Client: The target is FliS, a flagellar export chaperone from Desulfurella. What chemical problem does the site pose?

Consultant: Its helices present aromatic and aliphatic side chains bordered by charged ones. A binder has to cover the oily surface without stranding polar groups away from water. All structures and outcomes here are computed predictions, untested by experiment.

Client: The target sequence is: MIASSAYKAYKNTLTNTTDDRLNIIALMYDGALSFAVKAKEAIENKNILEKVYAVEKLNAILLALRNVLDVKNYEEAGKFLESIYDFLLLQTLKANLNNNTEEMDVVVRYLKQMSEIWNKEVLKK

The starting design, a two-helix minibinder, is: MSEEEKKKEEKEDEEIEEFRKAFRLHARIPKLYLEKADRILELSKKGDEEKIEELIEKIKKELSKLIPEAKKKLADWYKLIKESKK

Computed backbone of the complex, before any changes:
């Protein structure tokens, strides 16, 4: 008889489709990167409405990423990923408030690395 | 490009490179768990609790090697980020 809470946690993770979660994260990184680029371009073009839209979508993706993996089940990786998403949310806020393309470019560069590594090394594309 | 701009760009390059090392290692942790998901599900259908525990223990052993390195690279990245805030 299986009574381990660790077994139950793994079983719940398995029933929610493993490859789908890894692919979903890659799509979310790609989407976040796209909106970060659009936000940077909107700042460059002084298009406030486009900036607000892009930043809103970027923030929504970063907040949702905190929930895609059950981070409680991945210990150190969960804490790290959570902290990275919070770092990017903060950097996005700074770039938005300052209308600063270089500060937004920091977000773009981080997301580019995350998307590249996840697609090439996690998904092996 | 001015000397100030070159120096700032070089510092940001160092920060992103250290982030890349840390992120690569941390991303392997959920990958390791999720790669075994289908095997664990199959064993659960058979009721093979012993092999499930063996597989979980193997994952934990692999993590014991990975986590210290990942923590070190994370600390390296944080150190650079804190220095850039000065």
């Amino acid at each position: 008889m299986i009574a381990s809470s660790a077994y139950k946690a793994y079983k719940n993770t398995l029933t929610n489709t493993t490859d789908d979660r890894l692919n979903i994260i890659a799509l979310m990184y790609d989407g976040a990167l796209s909106f970060a680029v659009k936000a940077k371009e909107a700042i460059e073009n002084k298009n406030i409405l486009e900036k607000v839209y892009a930043v809103e979508k970027l923030n929504a993706i970063l907040l949702a990423l905190r929930n895609v993996l059950d981070v409680k089940n991945y210990e150190e990786a969960g804490k790290f990923l959570e902290s990275i998403y919070d770092f990017l949310l903060l950097q996005t806020l700074k770039a938005n408030l300052n209308n600063n393309t270089e500060e937004m470019d920091v977000v773009v560069r981080y997301l580019k690395q995350m998307s590249e590594i996840w697609n090439k090394e996690v998904l092996k594309k | 490009m001015s000397e100030e701009e070159k120096k700032k760009e070089e510092k940001e390059d160092e920060e992103i490179e250290e982030f890349r090392k840390a992120f690569r290692l941390h991303a392997r942790i959920p990958k390791l768990y999720l790669e075994k998901a289908d095997r664990i599900l199959e064993l659960s259908k058979k009721g093979d609790e012993e092999k499930i525990e063996e597989l979980i223990e193997k994952i934990k052993k692999e993590l014991s090697k990975l986590i210290p390195e990942a923590k070190k690279k994370l600390a390296d990245w944080y150190k650079l980020i804190k220095e850039s805030k000065k």

Taking that as the parent sequence, does a candidate with Ala37Leu, Ile40Trp and Glu53His leave binding intact?

Consultant: No, predicted binding is severely impaired. In the parent, the binder's Ala37 grazes the target's Thr18, while the other two positions have no lasting contact. The candidate has no reliable placement on the target. Added bulk may be responsible, but no single change can be blamed.

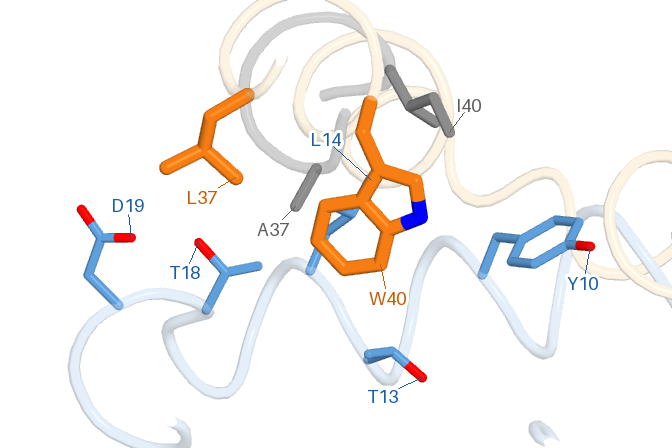
Ile40Trp and Ala37Leu laid onto the parent's pose near the target's Tyr10, Leu14 and Thr18, with old side chains gray, new ones orange and target residues blue. These views use one predicted model apiece and draw its polar contacts as dashes; the description keeps to bonds found in a majority of the models.

Client: What is the effect of Tyr33Lys on affinity?

Consultant: Predicted affinity falls sharply. The binder's Tyr33, on the first helix, rests against the target's Tyr74, and with lysine no dependable complex emerges. A flexible, charged chain is probably a poor substitute for that broad ring.

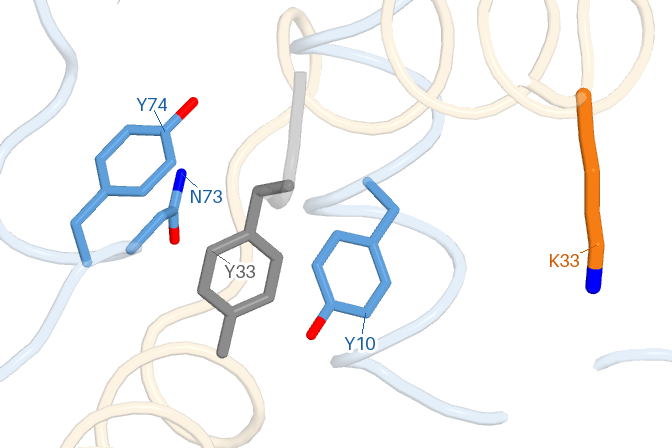
Tyr33Lys laid onto the parent's pose near the target's Tyr10, Asn73 and Tyr74.

Client: Is a candidate with His26Ala, Pro30Val and Leu74Asn an improvement on the parent sequence?

Consultant: Yes, a large predicted improvement, and it becomes the parent. The binder's Ala26 keeps histidine's contact with the target's Phe80 and adds Ala77. Its Val30 keeps proline's contact with the target's Tyr74 and adds Trp118. On the second helix, its Asn74 still meets the target's Phe80, as leucine did, and also hydrogen bonds to Glu76.

The pose shifts, bringing the binder's Asp38 into a hydrogen bond with the target's Thr18. Removing proline may also steady the first helix by restoring a backbone hydrogen bond donor, but the credit belongs to the three changes together.

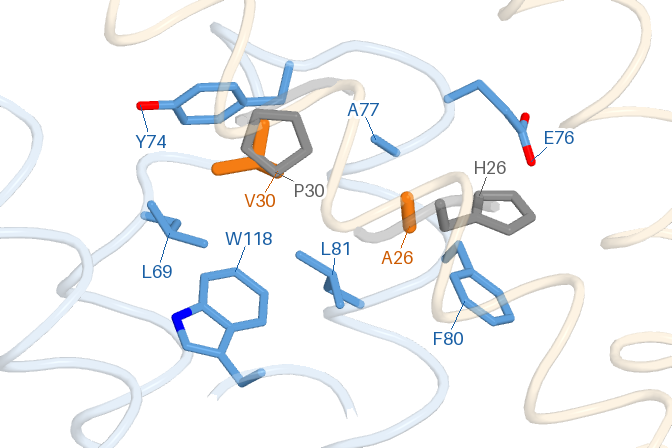
Pro30Val and His26Ala beside the target's Tyr74, Ala77, Phe80 and Trp118.

Client: Does Ala26Gly tighten or loosen the complex?

Consultant: Neither; the modelled complex holds about as well, so alanine stays. Glycine only brushes the target's Ala77 and Phe80, which alanine sat against. That methyl group apparently contributes little.

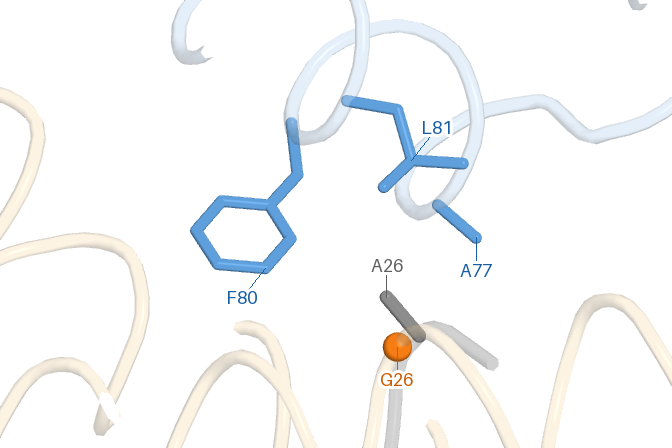
Ala26Gly beside the target's Ala77, Phe80 and Leu81.

Client: Would Ile67Tyr, Asn74Asp and Leu80Met together make a stronger or weaker binder?

Consultant: Much weaker, by prediction. All three lie on the second helix. Where isoleucine skimmed the target's Glu75, tyrosine lies against Glu75 and Glu76 and hydrogen bonds to the backbone of the target's Tyr74. The binder's residue 80 loses a faint contact with the target's Tyr110. Its Asp74 still meets the target's Phe80 but lacks asparagine's hydrogen bond to Glu76. Replacing a donor with a negative charge beside glutamate is a plausible cause, though it is not isolated.

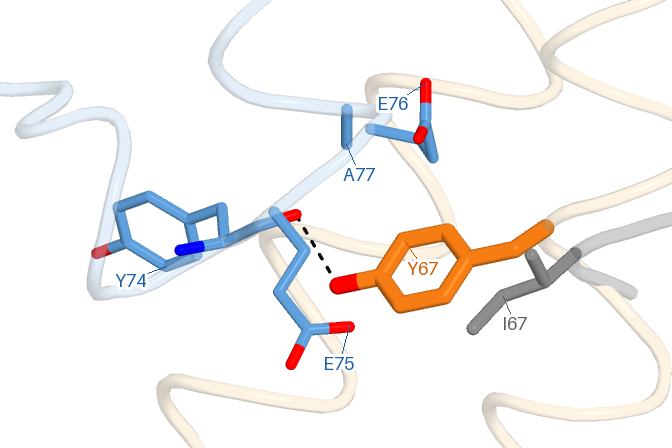
Ile67Tyr beside the target's Tyr74, Glu75 and Glu76.

Client: Following Ala26Leu, how does the binder compare with the parent sequence?

Consultant: It is predicted to bind worse. Leucine reaches the target's Leu81 as well as Ala77 and Phe80. However, the binder's Phe19 and Phe23 both lose the target's Phe80, and Phe23 also loses Leu81. Since glycine is tolerated here, I infer that the larger side chain crowds out its neighbours.

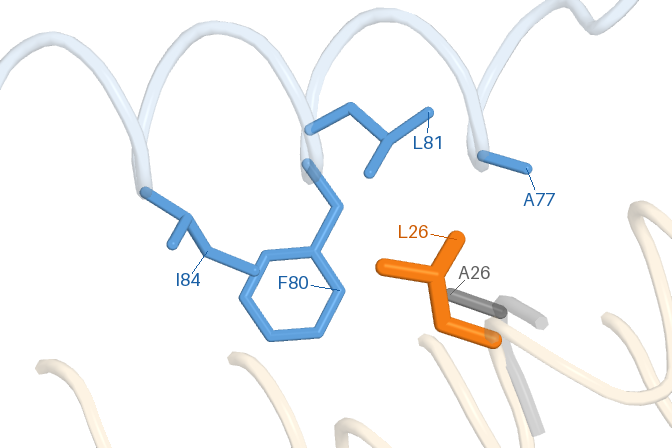
Ala26Leu beside the target's Ala77, Phe80, Leu81 and Ile84.

Client: Does Ile16Ala leave binding intact?

Consultant: Yes, predicted binding is essentially untouched, and the parent stands. Isoleucine lies against the target's Arg109, Tyr110 and Gln113, whereas alanine just grazes Gln113. The binder's Glu12 and Arg20 also lose their salt bridges to the target's Arg109 and Glu116. This end of the first helix seems forgiving, perhaps because water competes for such polar surroundings.

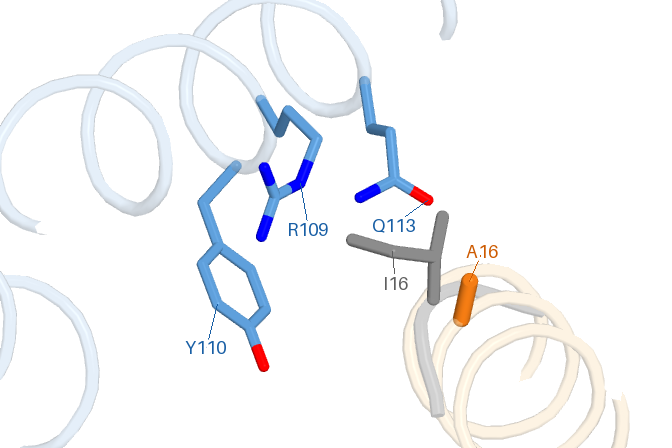
Ile16Ala beside the target's Arg109, Tyr110 and Gln113.

Client: How do Arg24Ala, Glu35Asp and Ile81Leu together affect affinity?

Consultant: Predicted affinity decreases. The binder's Arg24 forms a salt bridge with the target's Glu121, which alanine cannot, leaving only a light touch on Ile117. The shorter Asp35 draws back from the target's Thr18, while the binder's residue 81 stays against the target's Phe87. The lost charge pair is a reasonable suspect, but the changes are not separated.

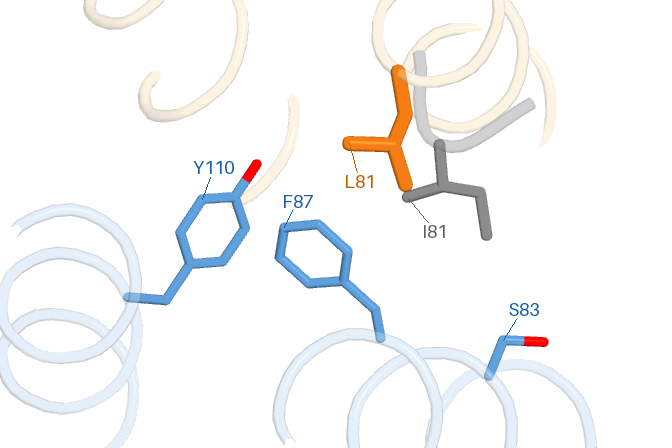
Ile81Leu beside the target's Ser83, Phe87 and Tyr110.

Client: Is Leu34Ile an improvement on the parent sequence?

Consultant: No, the two are predicted to be roughly equal, so it is not adopted. Leucine contacts the target's Thr18, Arg21, Leu22 and Tyr74, with a backbone hydrogen bond to Thr18. Isoleucine, which branches closer to the backbone, keeps only the packing against Thr18 and Tyr74. The contacts do not explain why this costs so little.

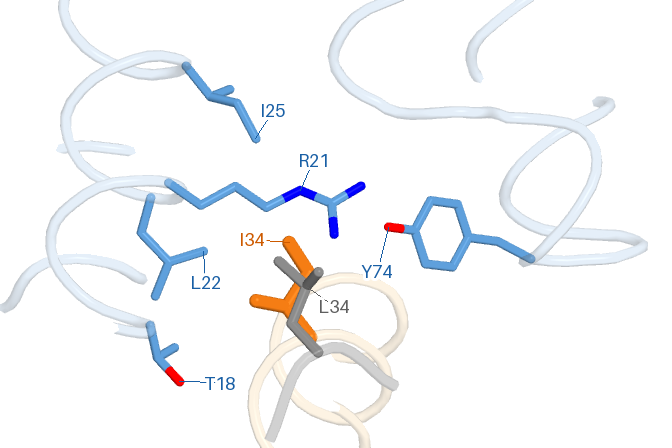
Leu34Ile beside the target's Thr18, Arg21, Leu22 and Tyr74.

Client: Does Val30Ile tighten or loosen the complex?

Consultant: Neither, in the model, and valine stays. Isoleucine keeps valine's partners, the target's Tyr74 and Trp118, and adds Leu69, Ala77 and Leu81. There seems to be room for another carbon, with no evident reward for supplying it.

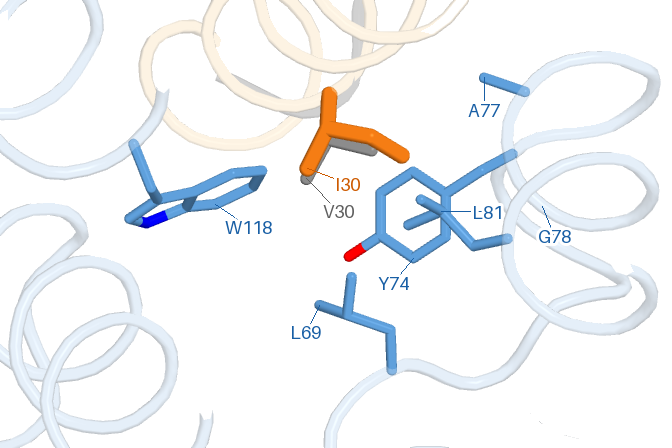
Val30Ile beside the target's Leu69, Tyr74, Ala77, Leu81 and Trp118.

Client: Would Val30Arg give a stronger or weaker binder?

Consultant: Neither; it is predicted to be comparable, and the parent stands. Arginine keeps the target's Tyr74 but loses Trp118, and the binder's Phe23 slips off the target's Phe80 and Ile84. Arginine's carbon stem may provide enough packing. With valine, isoleucine and arginine all similar, this position appears permissive.

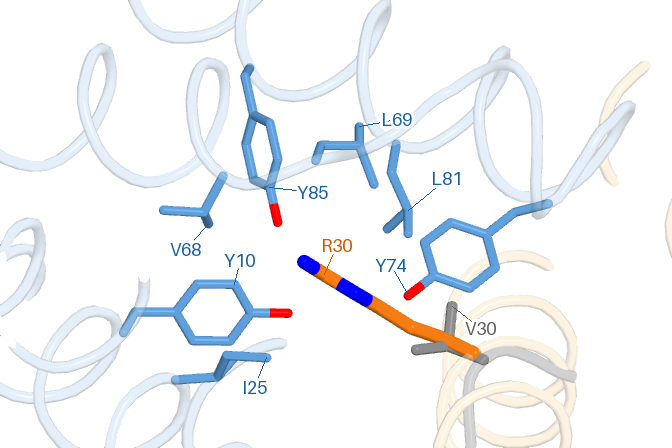
Val30Arg beside the target's Ile25, Leu69, Tyr74 and Leu81.

Client: Following Lys11Leu, Arg20His and Ile81Arg, how does the binder compare with the parent sequence?

Consultant: Its predicted binding is worse. The binder's residue 11 has no persistent contact either way. Histidine keeps Arg20's hydrogen bond to the target's Gln113 and its contact with Ile117, but loses the salt bridge to Glu116. The binder's residue 81 still meets the target's Phe87, now bringing a charge to that ring. Either change could matter, although the same salt bridge disappears harmlessly with Ile16Ala.

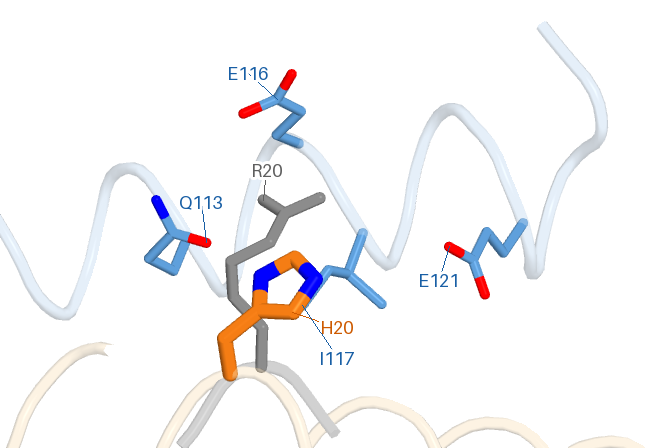
Arg20His beside the target's Gln113, Glu116 and Ile117.

Client: Do Phe19Leu, Glu35Arg and Ile67Tyr leave binding intact?

Consultant: No, they impair predicted binding. The binder's Phe19 spans the target's Phe80, Ile84, Tyr110, Gln113 and Met114, while leucine retains only Ile84 and Tyr110. The binder's Arg35 stays against the target's Thr18 and gains a salt bridge to Asp19, and its residue 67 remains marginal. Thinner hydrophobic packing may outweigh the new charge pair, though Ile67Tyr, present in another weakened candidate, could contribute.

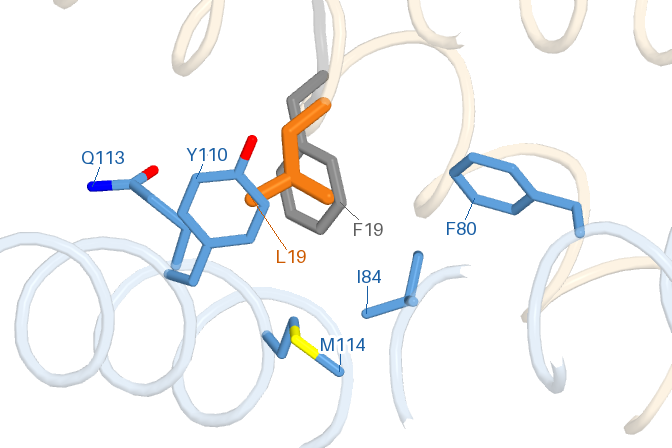
Phe19Leu beside the target's Phe80, Ile84, Tyr110, Gln113 and Met114.

Client: What does Leu34Met do to affinity?

Consultant: Predicted affinity increases, and this candidate becomes the parent sequence. Methionine keeps leucine's contacts with the target's Thr18, Arg21, Leu22 and Tyr74, and backbone hydrogen bonding now extends to Arg21 as well as Thr18. Next door, the binder's Tyr33 gains a hydrogen bond to the target's Glu75. An unbranched, flexible chain may settle here more easily than either leucine or isoleucine.

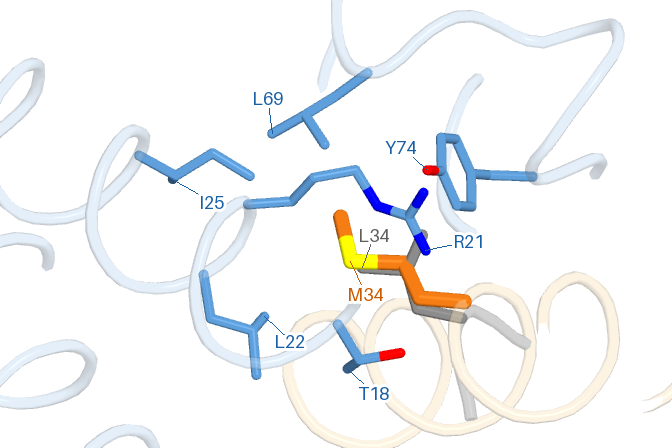
Leu34Met beside the target's Thr18, Arg21, Leu22 and Tyr74.

Client: Is a candidate with Glu9Lys, Asp13Glu and Ala70Phe an improvement on that parent?

Consultant: No, it is a predicted step backward. The binder's residue 9 remains out of contact, and its residue 13 now just reaches the target's Arg109. On the second helix, Ala70 has no regular partner, whereas phenylalanine presses against the target's Glu76, Ala77 and Phe80. Meanwhile the binder's Asn74 and Tyr78 both lose hydrogen bonds to Glu76. This candidate alone cannot show which change is responsible.

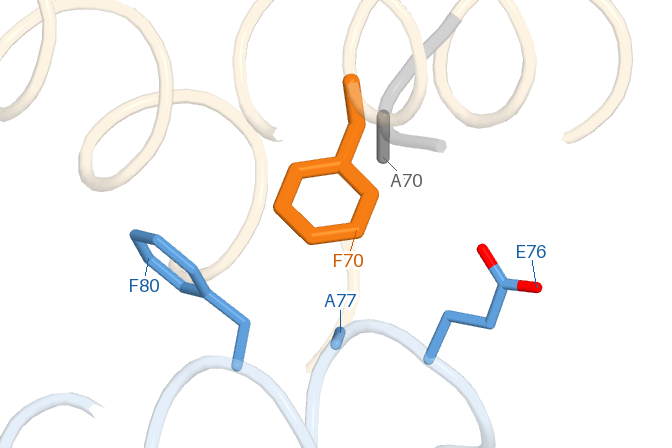
Ala70Phe, from the combined candidate, beside the target's Glu76, Ala77 and Phe80.

Client: Does Ala70Phe by itself tighten or loosen the complex?

Consultant: It loosens the modelled complex, so alanine stays. The ring makes the same new contacts, and the binder's Asn74 again loses the target's Glu76. The binder's Trp77 also exchanges its hydrogen bond to the target's Ser83 for one to Tyr110. This change suffices for a loss, probably because its bulk disturbs the second helix's polar contacts.

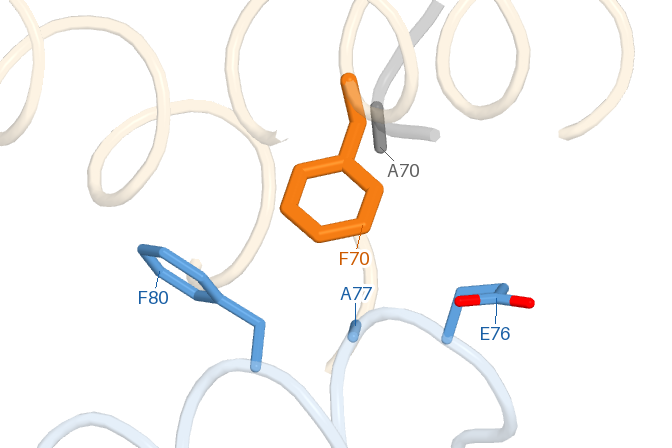
Ala70Phe alone beside the target's Glu76, Ala77 and Phe80.

Client: Which design is best overall?

Consultant: The one carrying His26Ala, Pro30Val, Leu34Met and Leu74Asn. It is predicted to bind far better than the start, with a confidently modelled interface.

Its sequence is: MSEEEKKKEEKEDEEIEEFRKAFRLAARIVKLYMEKADRILELSKKGDEEKIEELIEKIKKELSKLIPEAKKKNADWYKLIKESKK

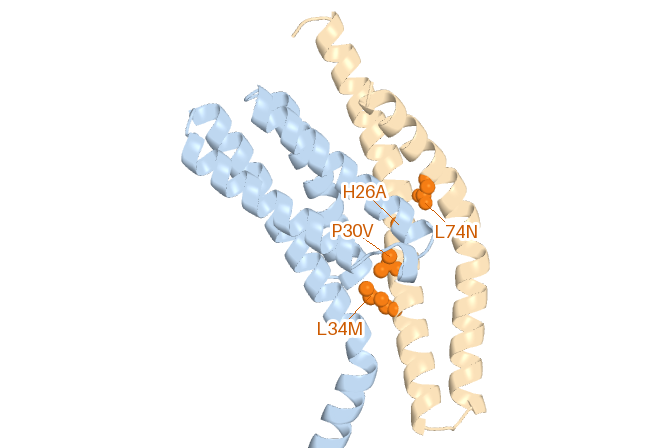
The final complex, with the target pale blue, the binder pale orange and side chains that differ from the start as orange spheres.

Client: What does this target want from a binder?

Consultant: The predictions favor an aromatic core, with the binder's Phe19, Phe23 and Trp77 covering the patch formed by the target's Phe80, Ile84, Phe87, Tyr110, Met114 and Trp118. That rests mainly on contacts, since none is changed alone. Single changes more directly support the binder's Tyr33 against the target's Tyr74, methionine at 34, and small residues at 26 and 70. Binder positions 16 and 30 allow some latitude.

Around the core, the predictions tentatively favor polar partners: the binder's Asn74 and Tyr78 donating hydrogen bonds to the target's Glu76, its Arg24 pairing with the target's Glu121, and its Asp38 meeting the target's Thr18 and Arg21. They argue against lysine at binder position 33, bulk at 26 or 70 and, less certainly, an acid at 74. On this surface, a larger side chain can add contacts and still lower predicted affinity, apparently by displacing its neighbours.